Substitutions in an antibody Fv against a carrier domain-containing protein

The target was a carrier domain-containing protein from Gammaproteobacteria, or possibly one domain of it: MKDMIFERIKSLLTDKYYVSVDKITENVIYDDLELDSLTLLEISVVLEKEFNLSIPDGLISSDMSIEVSINKILNNNVNET

The starting Fv, numbered sequentially along each chain, was: VH: QVQLQESGPGLVKPSETLSLTCTVSGFSVDSSSSHWVRQAPGKGLEWLGVIYLNGNARYNTPFTSRLTISVDTSKNQFSLKLSSVTAADTAVYYCARRDSAGLKHWGQGTLVTVSS VL: EIVLTQSPDFQSVTPKEKVTITCRASQSVSGSLHWYQQKPDQSPKLLIKHDDILESGIPSRFSGSGSGTDFTLTINSLEAEDAATYYCQQKDNGTLTFGQGTKLEIK

The two are predicted to dock like this:
């Protein structure tokens, strides 16, 4: 699950937000890629739909690394799997 | 083992360009955003700007016309140029890098004096 | 622009006492307020991130609290080595802002 969400975030960043693939690691912070809260909202909507997850507004922020944001999402959904 | 080290001239004449380089070791310069912060003698910390991983920079409003931040990934360095300096630009200049949310890694700082 | 106002500007303190420093933001900054310590002639050092998370290697006598616009740094049982200037810092829309600083001196 964690690896699948990471690969989906990575594909969104490369395809829709034109982030160079070599800049996308688990430890990278969204803000360091010049991504903002609107971008995270858009990513959240895609992940909710595709993975059947609940990602309330404010759960993740651009100050997080990708890994931290995924852990926050998974922890919010621990009773779903 | 992560280290940042500022380098550059300690004395700059008024109206000239202040130029500093930060050398990063223990990390790749393109693994997080790179920041410059300064501190005038006896004063508080002043954020100057950042360069993001995509190469775009953002500058604090008072400096937008005079400040350039750039990165050289082949040398693992990032740089500051501040044009048209005056005595008000005398300060200790720090390079810094964030880890997660805060600026965790700082250089030792270098004093730049603007004087004729 | 978000302004951070610290209180007090300076304070003479006695070892082993509890010390409280405040930071007030002009707008809500919850989750993005950080604290730094700067000892004389040294670089700033990150103490607390995300309002209340203690940075690795920082003594447990330091703690952060607060939310919204009002934040507090607490030193429980001050030590002589804690004499320094303390700054709060936030990020809003890509711009970083520091408070003006609070200087602690030993009586």
């Amino acid at each position: 699950m964690k690896d699948m969400i990471f690969e989906r975030i990575k594909s969104l960043l490369t395809d829709k937000y034109y982030v160079s693939v070599d800049k996308i690691t688990e430890n990278v912070i969204y803000d360091d890629l010049e991504l903002d809260s609107l971008t995270l909202l858009e990513i959240s909507v895609v992940l909710e739909k595709e993975f059947n997850l609940s990602i309330p507004d404010g759960l993740i922020s651009s100050d997080m690394s990708i890994e931290v944001s995924i852990n926050k999402i998974l922890n919010n959904n621990v009773n779903e799997t | 083992q992560v280290q940042l080290q500022e380098s550059g001239p300690g004395l700059v004449k008024p109206s000239e360009t202040l130029s500093l380089t930060c050398t990063v070791s223990g990390f790749s310069v393109d693994s997080s955003s790179s920041h410059w912060v300064r501190q005038a003698p006896g004063k508080g910390l002043e954020w100057l700007g950042v360069i993001y991983l995509n190469g775009n920079a953002r500058y604090n409003t008072p400096f937008t016309s005079r400040l350039t931040i750039s990165v050289d990934t082949s040398k693992n360095q990032f740089s500051l140029k501040l044009s048209s300096v005056t005595a008000a630009d005398t300060a200790v200049y720090y390079c810094a890098r964030r880890d997660s949310a805060g600026l965790k890694h700082w250089g030792q700082g270098t004093l730049v004096t603007v004087s004729s | 622009e978000i302004v951070l106002t610290q209180s007090p500007d300076f304070q003479s303190v006695t070892p082993k006492e509890k010390v409280t420093i405040t930071c007030r933001a002009s707008q809500s900054v919850s989750g993005s307020l950080h604290w730094y310590q700067q000892k004389p002639d040294q670089s700033p050092k990150l103490l607390i991130k995300h309002d209340d998370i203690l940075e690795s290697g920082i003594p447990s006598r330091f703690s952060g609290s607060g939310s919204g616009t009002d934040f507090t740094l607490t030193i429980n049982s001050l030590e002589a080595e804690d004499a320094a200037t303390y700054y709060c810092q936030q990020k809003d829309n890509g711009t970083l802002t520091f408070g003006q600083g609070t200087k602690l001196e030993i009586k």

All structures and binding outcomes described here were computed predictions, and none was measured in an experiment.

The first variant was heavy R98F, in CDR-H3. The arginine lay against target I29 and formed salt bridges with target D31 and D63. Relative to the starting design, R98F seemed to disfavor complex formation in the prediction, and it was dropped. No reliable binding geometry emerged. Phenylalanine could cover an isoleucine but could not pair with carboxylates, so the missing charge was the likely cause.

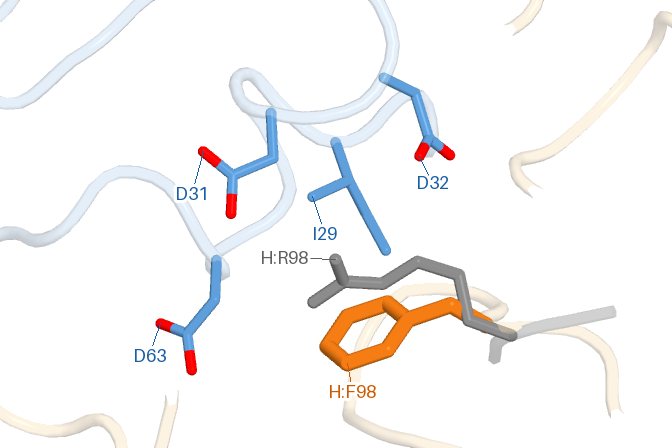
Heavy R98F is shown with target I29, D31, D32 and D63, with the old side chain gray, the new one orange and target residues blue. In every panel, a dashed line is a polar contact in that particular model; the discussion ignores those that don't recur across predictions.

Heavy S33T/R98N changed the same arginine along with a CDR-H1 serine that touched and hydrogen-bonded to target D32. The pair was predicted to weaken binding, and the complex could not be modelled with confidence. Asparagine, short and neutral, probably could not replace the salt bridges either, although the threonine may have shared the blame.

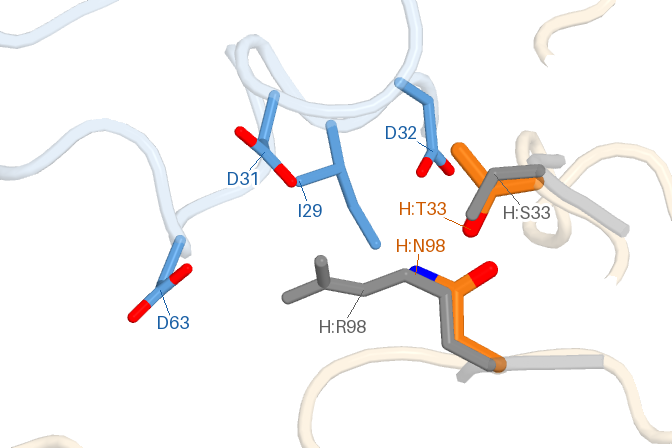
Heavy S33T/R98N is laid onto the earlier design's pose, with target I29, D31, D32 and D63.

Heavy S32K/S100I replaced a CDR-H1 serine that grazed target D32 and a CDR-H3 serine that grazed target I29 and D63. In this variant, predicted recognition of the target was poorer. Its placement was uncertain, but one or both larger side chains may have crowded the neighboring contacts.

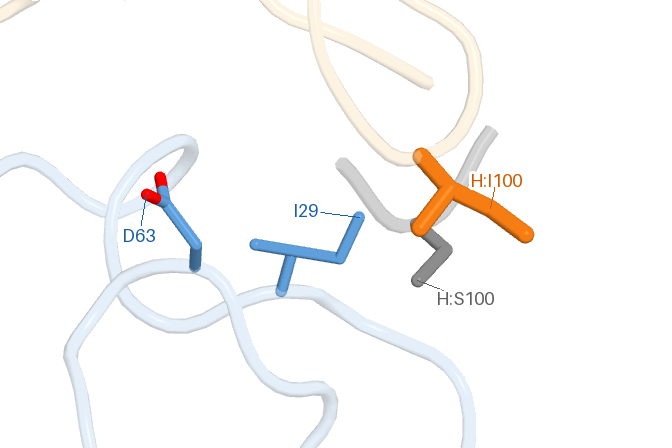
Heavy S100I is shown with target I29 and D63.

Light G31P put proline in place of a CDR-L1 glycine that had no consistent target contact. The variant showed essentially no change in computed affinity and was not kept. The proline rested on target S61, while light S32 gained a hydrogen bond to target D63 and light H50 settled against that same aspartate. The cost of restricting a flexible backbone may have offset these additions.

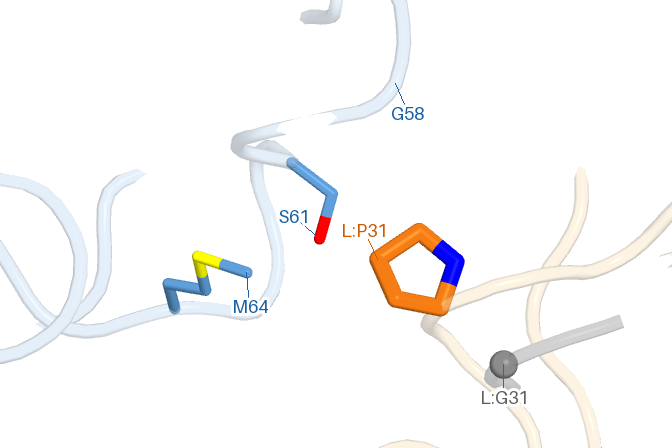
Light G31P is shown with target G58, S61 and M64.

Heavy D99Y replaced a CDR-H3 aspartate that only brushed target I29. Relative to the working design, still the starting sequence, it appeared to disfavor the modelled complex. The tyrosine could not be located reliably, and the aspartate's slight contact did not explain the loss.

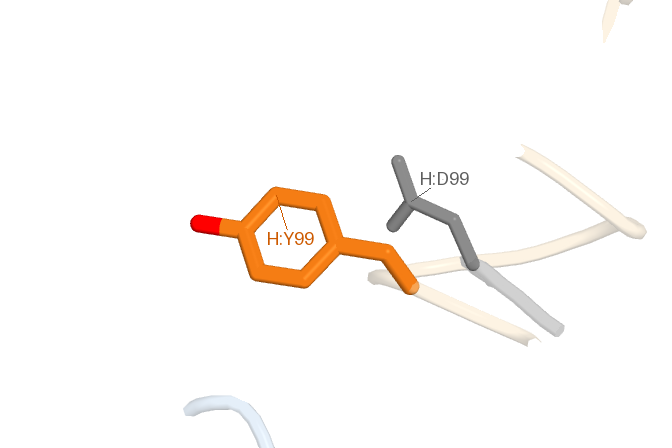
Heavy D99Y is shown with no target residue close enough to draw.

Heavy D30E/N54K altered a CDR-H1 aspartate that formed a salt bridge with target K23 and a CDR-H2 asparagine that hydrogen-bonded to target E34. Together the substitutions were predicted to weaken binding, and they gave no dependable structure. Both new charges looked complementary to the target, so the longer side chains may have fitted poorly, though their effects could not be separated.

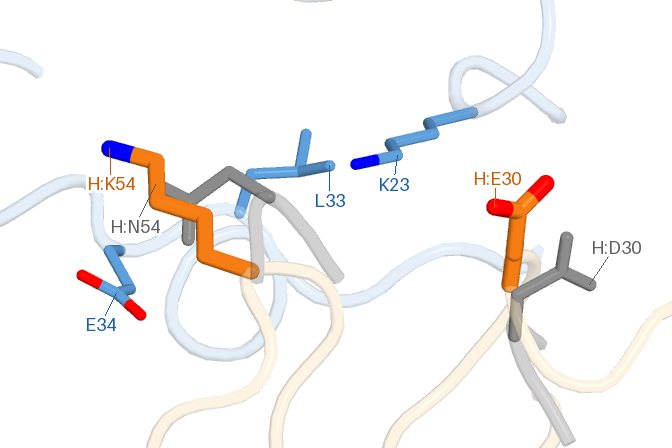
Heavy D30E/N54K is shown with target K23, L33 and E34.

Heavy N54V changed that asparagine alone, removing the amide that could hydrogen-bond to target E34. Predicted recognition was about the same, and the working design was retained. The hydrogen bond therefore seemed dispensable, a tentative reading because the variant's binding geometry was unresolved.

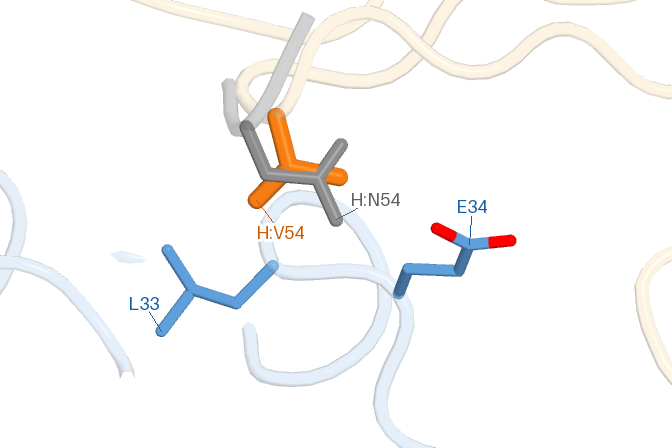
Heavy N54V is shown with target L33 and E34.

Light N93D introduced a negative charge in CDR-L3, where the asparagine had made no lasting contact. The variant showed a large gain in predicted affinity and became the working design. The aspartate lay against target D36 and hydrogen-bonded to both the backbone and side chain of target S37. Heavy R98 also gained packing against target D31 and a salt bridge with target D32. An acid beside target D36 would ordinarily be repelled, but carboxylates are good acceptors for backbone amides and hydroxyls, and these bonds, with the arginine's added contacts, probably outweighed the repulsion.

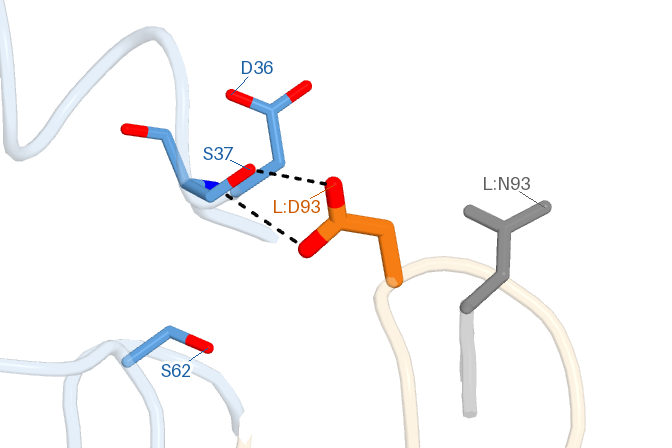
Light N93D is shown with target D36, S37 and S62.

Light G31P was then tried on this background, where the glycine lightly touched target D63. Relative to the working design, it seemed to disfavor complex formation in the model and was set aside. The proline again met target S61, but heavy R98 lost its packing against target D31. A stiffer loop may have gained a peripheral contact at the expense of a more valuable one.

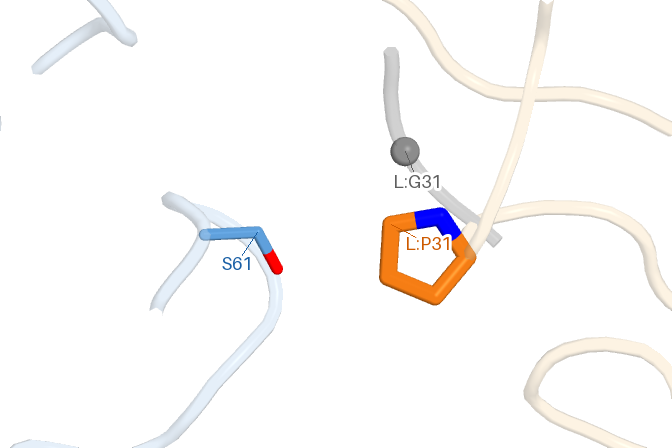
Light G31P is shown with target S61, with the old binder laid onto the new pose.

Light L33V shortened a CDR-L1 residue that had no regular contact with the target. It was predicted to weaken binding. The valine made no steady contact either, yet heavy R98 lost its salt bridge with target D32, and light D93 lost its packing on target D36 and its bond to the target S37 backbone. The leucine probably supported the binding loops from within the domain.

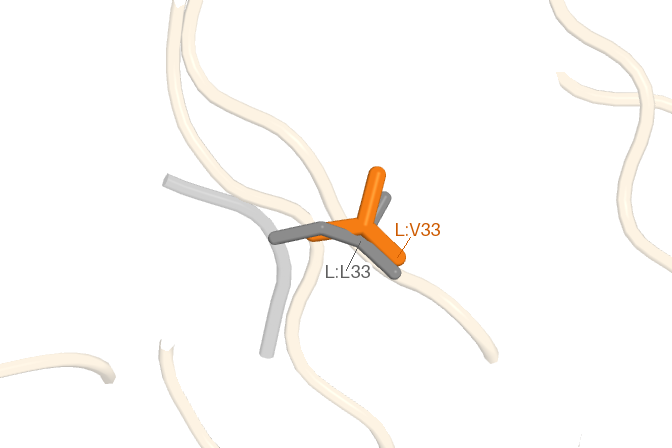
Light L33V is shown with no target residue near enough to draw.

Heavy D99Y/K104D combined substitutions in CDR-H3, where the aspartate skimmed target I29 and the lysine had no persistent contact. Predicted recognition was better, and this variant became the working design. The tyrosine packed against target N27, while heavy D104 stayed off the interface. Heavy S33 lost its backbone hydrogen bond to target D32, and light K91 lost its packing on target D31 but kept the salt bridge. Since D99Y alone had hurt the starting design, any benefit from the ring probably depended on context. K104D, which restored a negative charge to the loop, or the earlier light N93D could have made the difference.

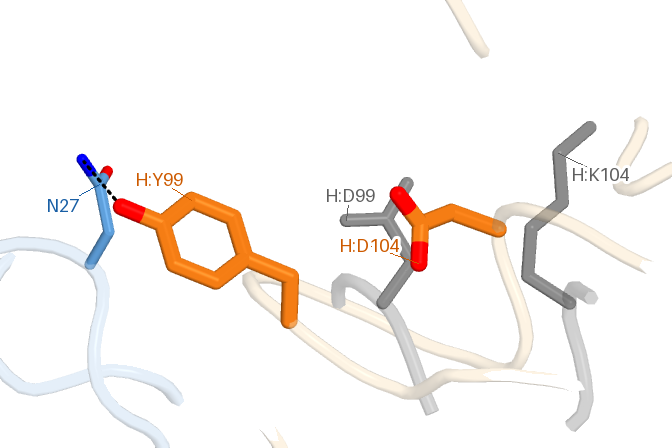
Heavy D99Y/K104D is shown with target N27.

Heavy D30W/A101V replaced the aspartate that held target K23 through a salt bridge and a backbone hydrogen bond, along with a CDR-H3 alanine that just reached target I29. The variant showed a large loss in computed affinity and had no trustworthy placement. Exchanging the lysine's charge partner for a bulky neutral ring was a plausible cause, although the valine may also have disturbed CDR-H3.

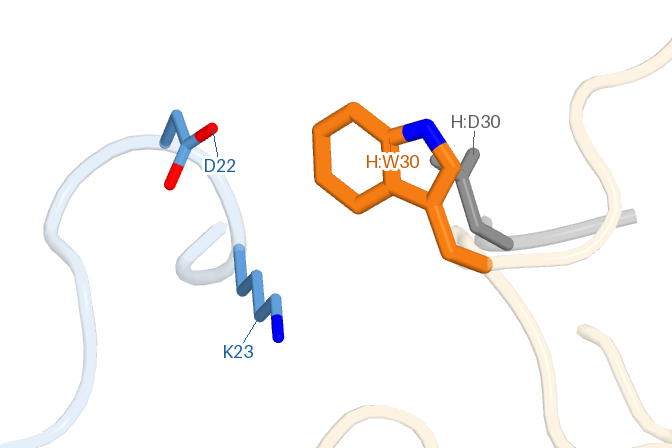
Heavy D30W is shown with target D22 and K23.

Light G31P was applied to the updated working design, in which the glycine grazed target M64. It was predicted to disfavor complex formation strongly, and no convincing arrangement was found. The same substitution had gone from neutral to harmful to very harmful, suggesting that the changing interface left progressively less tolerance for proline's ring or restricted backbone.

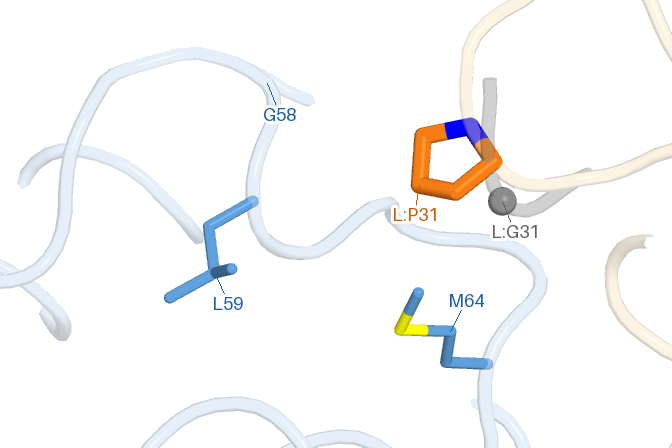
Light G31P is shown with target G58, L59 and M64.

Heavy L53R/light K91H changed both chains. The CDR-H2 leucine lay against target K23 and D32 and shared a main-chain hydrogen bond with the latter, while the CDR-L3 lysine formed a salt bridge with target D31. The pair was predicted to weaken binding greatly, leaving the new contacts uncertain. Arginine may have been repelled by target K23, and the shorter, mostly neutral histidine probably could not keep the salt bridge. Either or both could have been responsible.

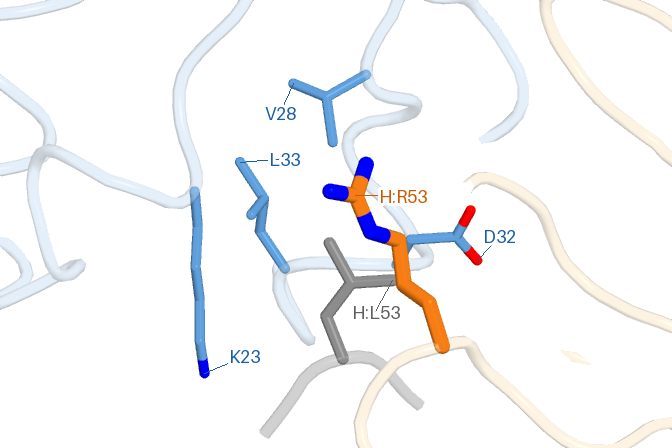
Heavy L53R is shown with target K23, V28, D32 and L33.

Light D51T replaced a CDR-L2 aspartate with no sustained target contact. Predicted recognition was far poorer, and the complex was ill defined. Direct contacts offered no explanation, though a change in loop shape might have displaced the neighboring light H50, which rested on target M64 and V68.

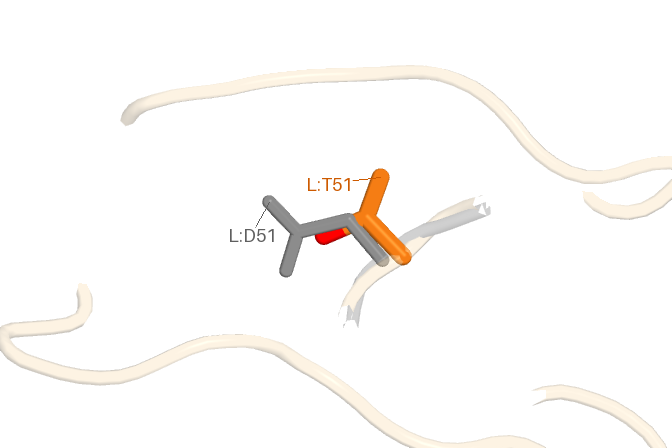
Light D51T is shown with no target residue within drawing range.

Light D93N restored the original asparagine. The aspartate had packed against target D36 and S37 and hydrogen-bonded to target S37, its backbone and target S62, despite the nearby negative charges of target D31 and D36. The reversion brought a large loss in predicted affinity and no credible bound structure. Because the side chains were nearly the same size, the result supported the inference that the carboxylate's hydrogen bonds were worth more than relief from repulsion.

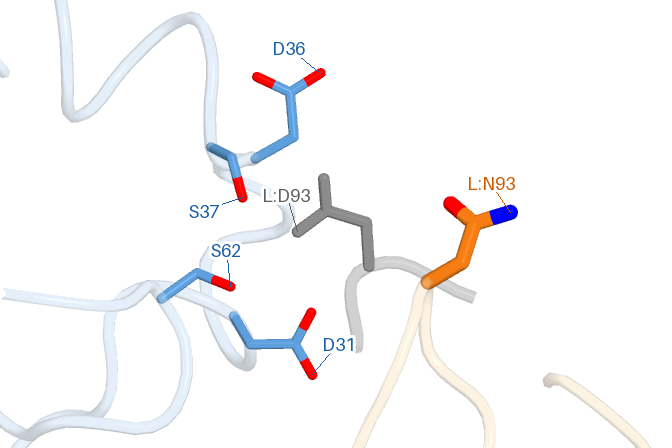
Light D93N is shown with target D31, D36, S37 and S62.

The best design overall carried light N93D and heavy D99Y/K104D. It was predicted to bind far better than the start, with moderate confidence in the modelled interface. Its sequence was: VH: QVQLQESGPGLVKPSETLSLTCTVSGFSVDSSSSHWVRQAPGKGLEWLGVIYLNGNARYNTPFTSRLTISVDTSKNQFSLKLSSVTAADTAVYYCARRYSAGLDHWGQGTLVTVSS VL: EIVLTQSPDFQSVTPKEKVTITCRASQSVSGSLHWYQQKPDQSPKLLIKHDDILESGIPSRFSGSGSGTDFTLTINSLEAEDAATYYCQQKDDGTLTFGQGTKLEIK

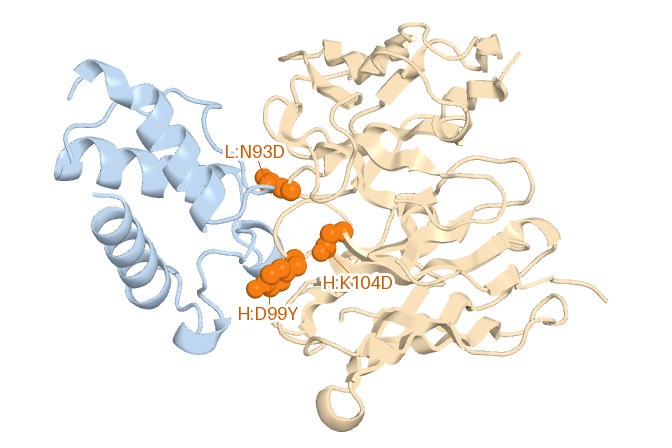
The whole final complex is shown with the target pale blue, the binder pale orange and the side chains that differ from the start as orange spheres.

The predictions favored a binder that met this acidic surface with well-placed positive charges: arginine at heavy 98 for target D31, D32 and D63, and probably lysine at light 91 for target D31. They also favored acids where the local partners suited them, most clearly aspartate at light 93 for target S37 and S62, and probably aspartate at heavy 30 for target K23. Heavy S33, Y52, L53 and N56 supplied packing and hydrogen bonds along target D31 to E34, while heavy 54 appeared to tolerate valine. Tyrosine at heavy 99, against target N27, was favored only in the company of heavy D104 and light D93.

The predictions argued against replacing heavy R98 with a neutral residue, placing proline at light 31 in the improved designs, or disturbing light L33 and D51, which mattered despite lacking steady target contacts. Every variant that introduced a lysine or arginine fared worse, though each carried another substitution too, so the local partners of a side chain seemed a better guide than the target's overall charge.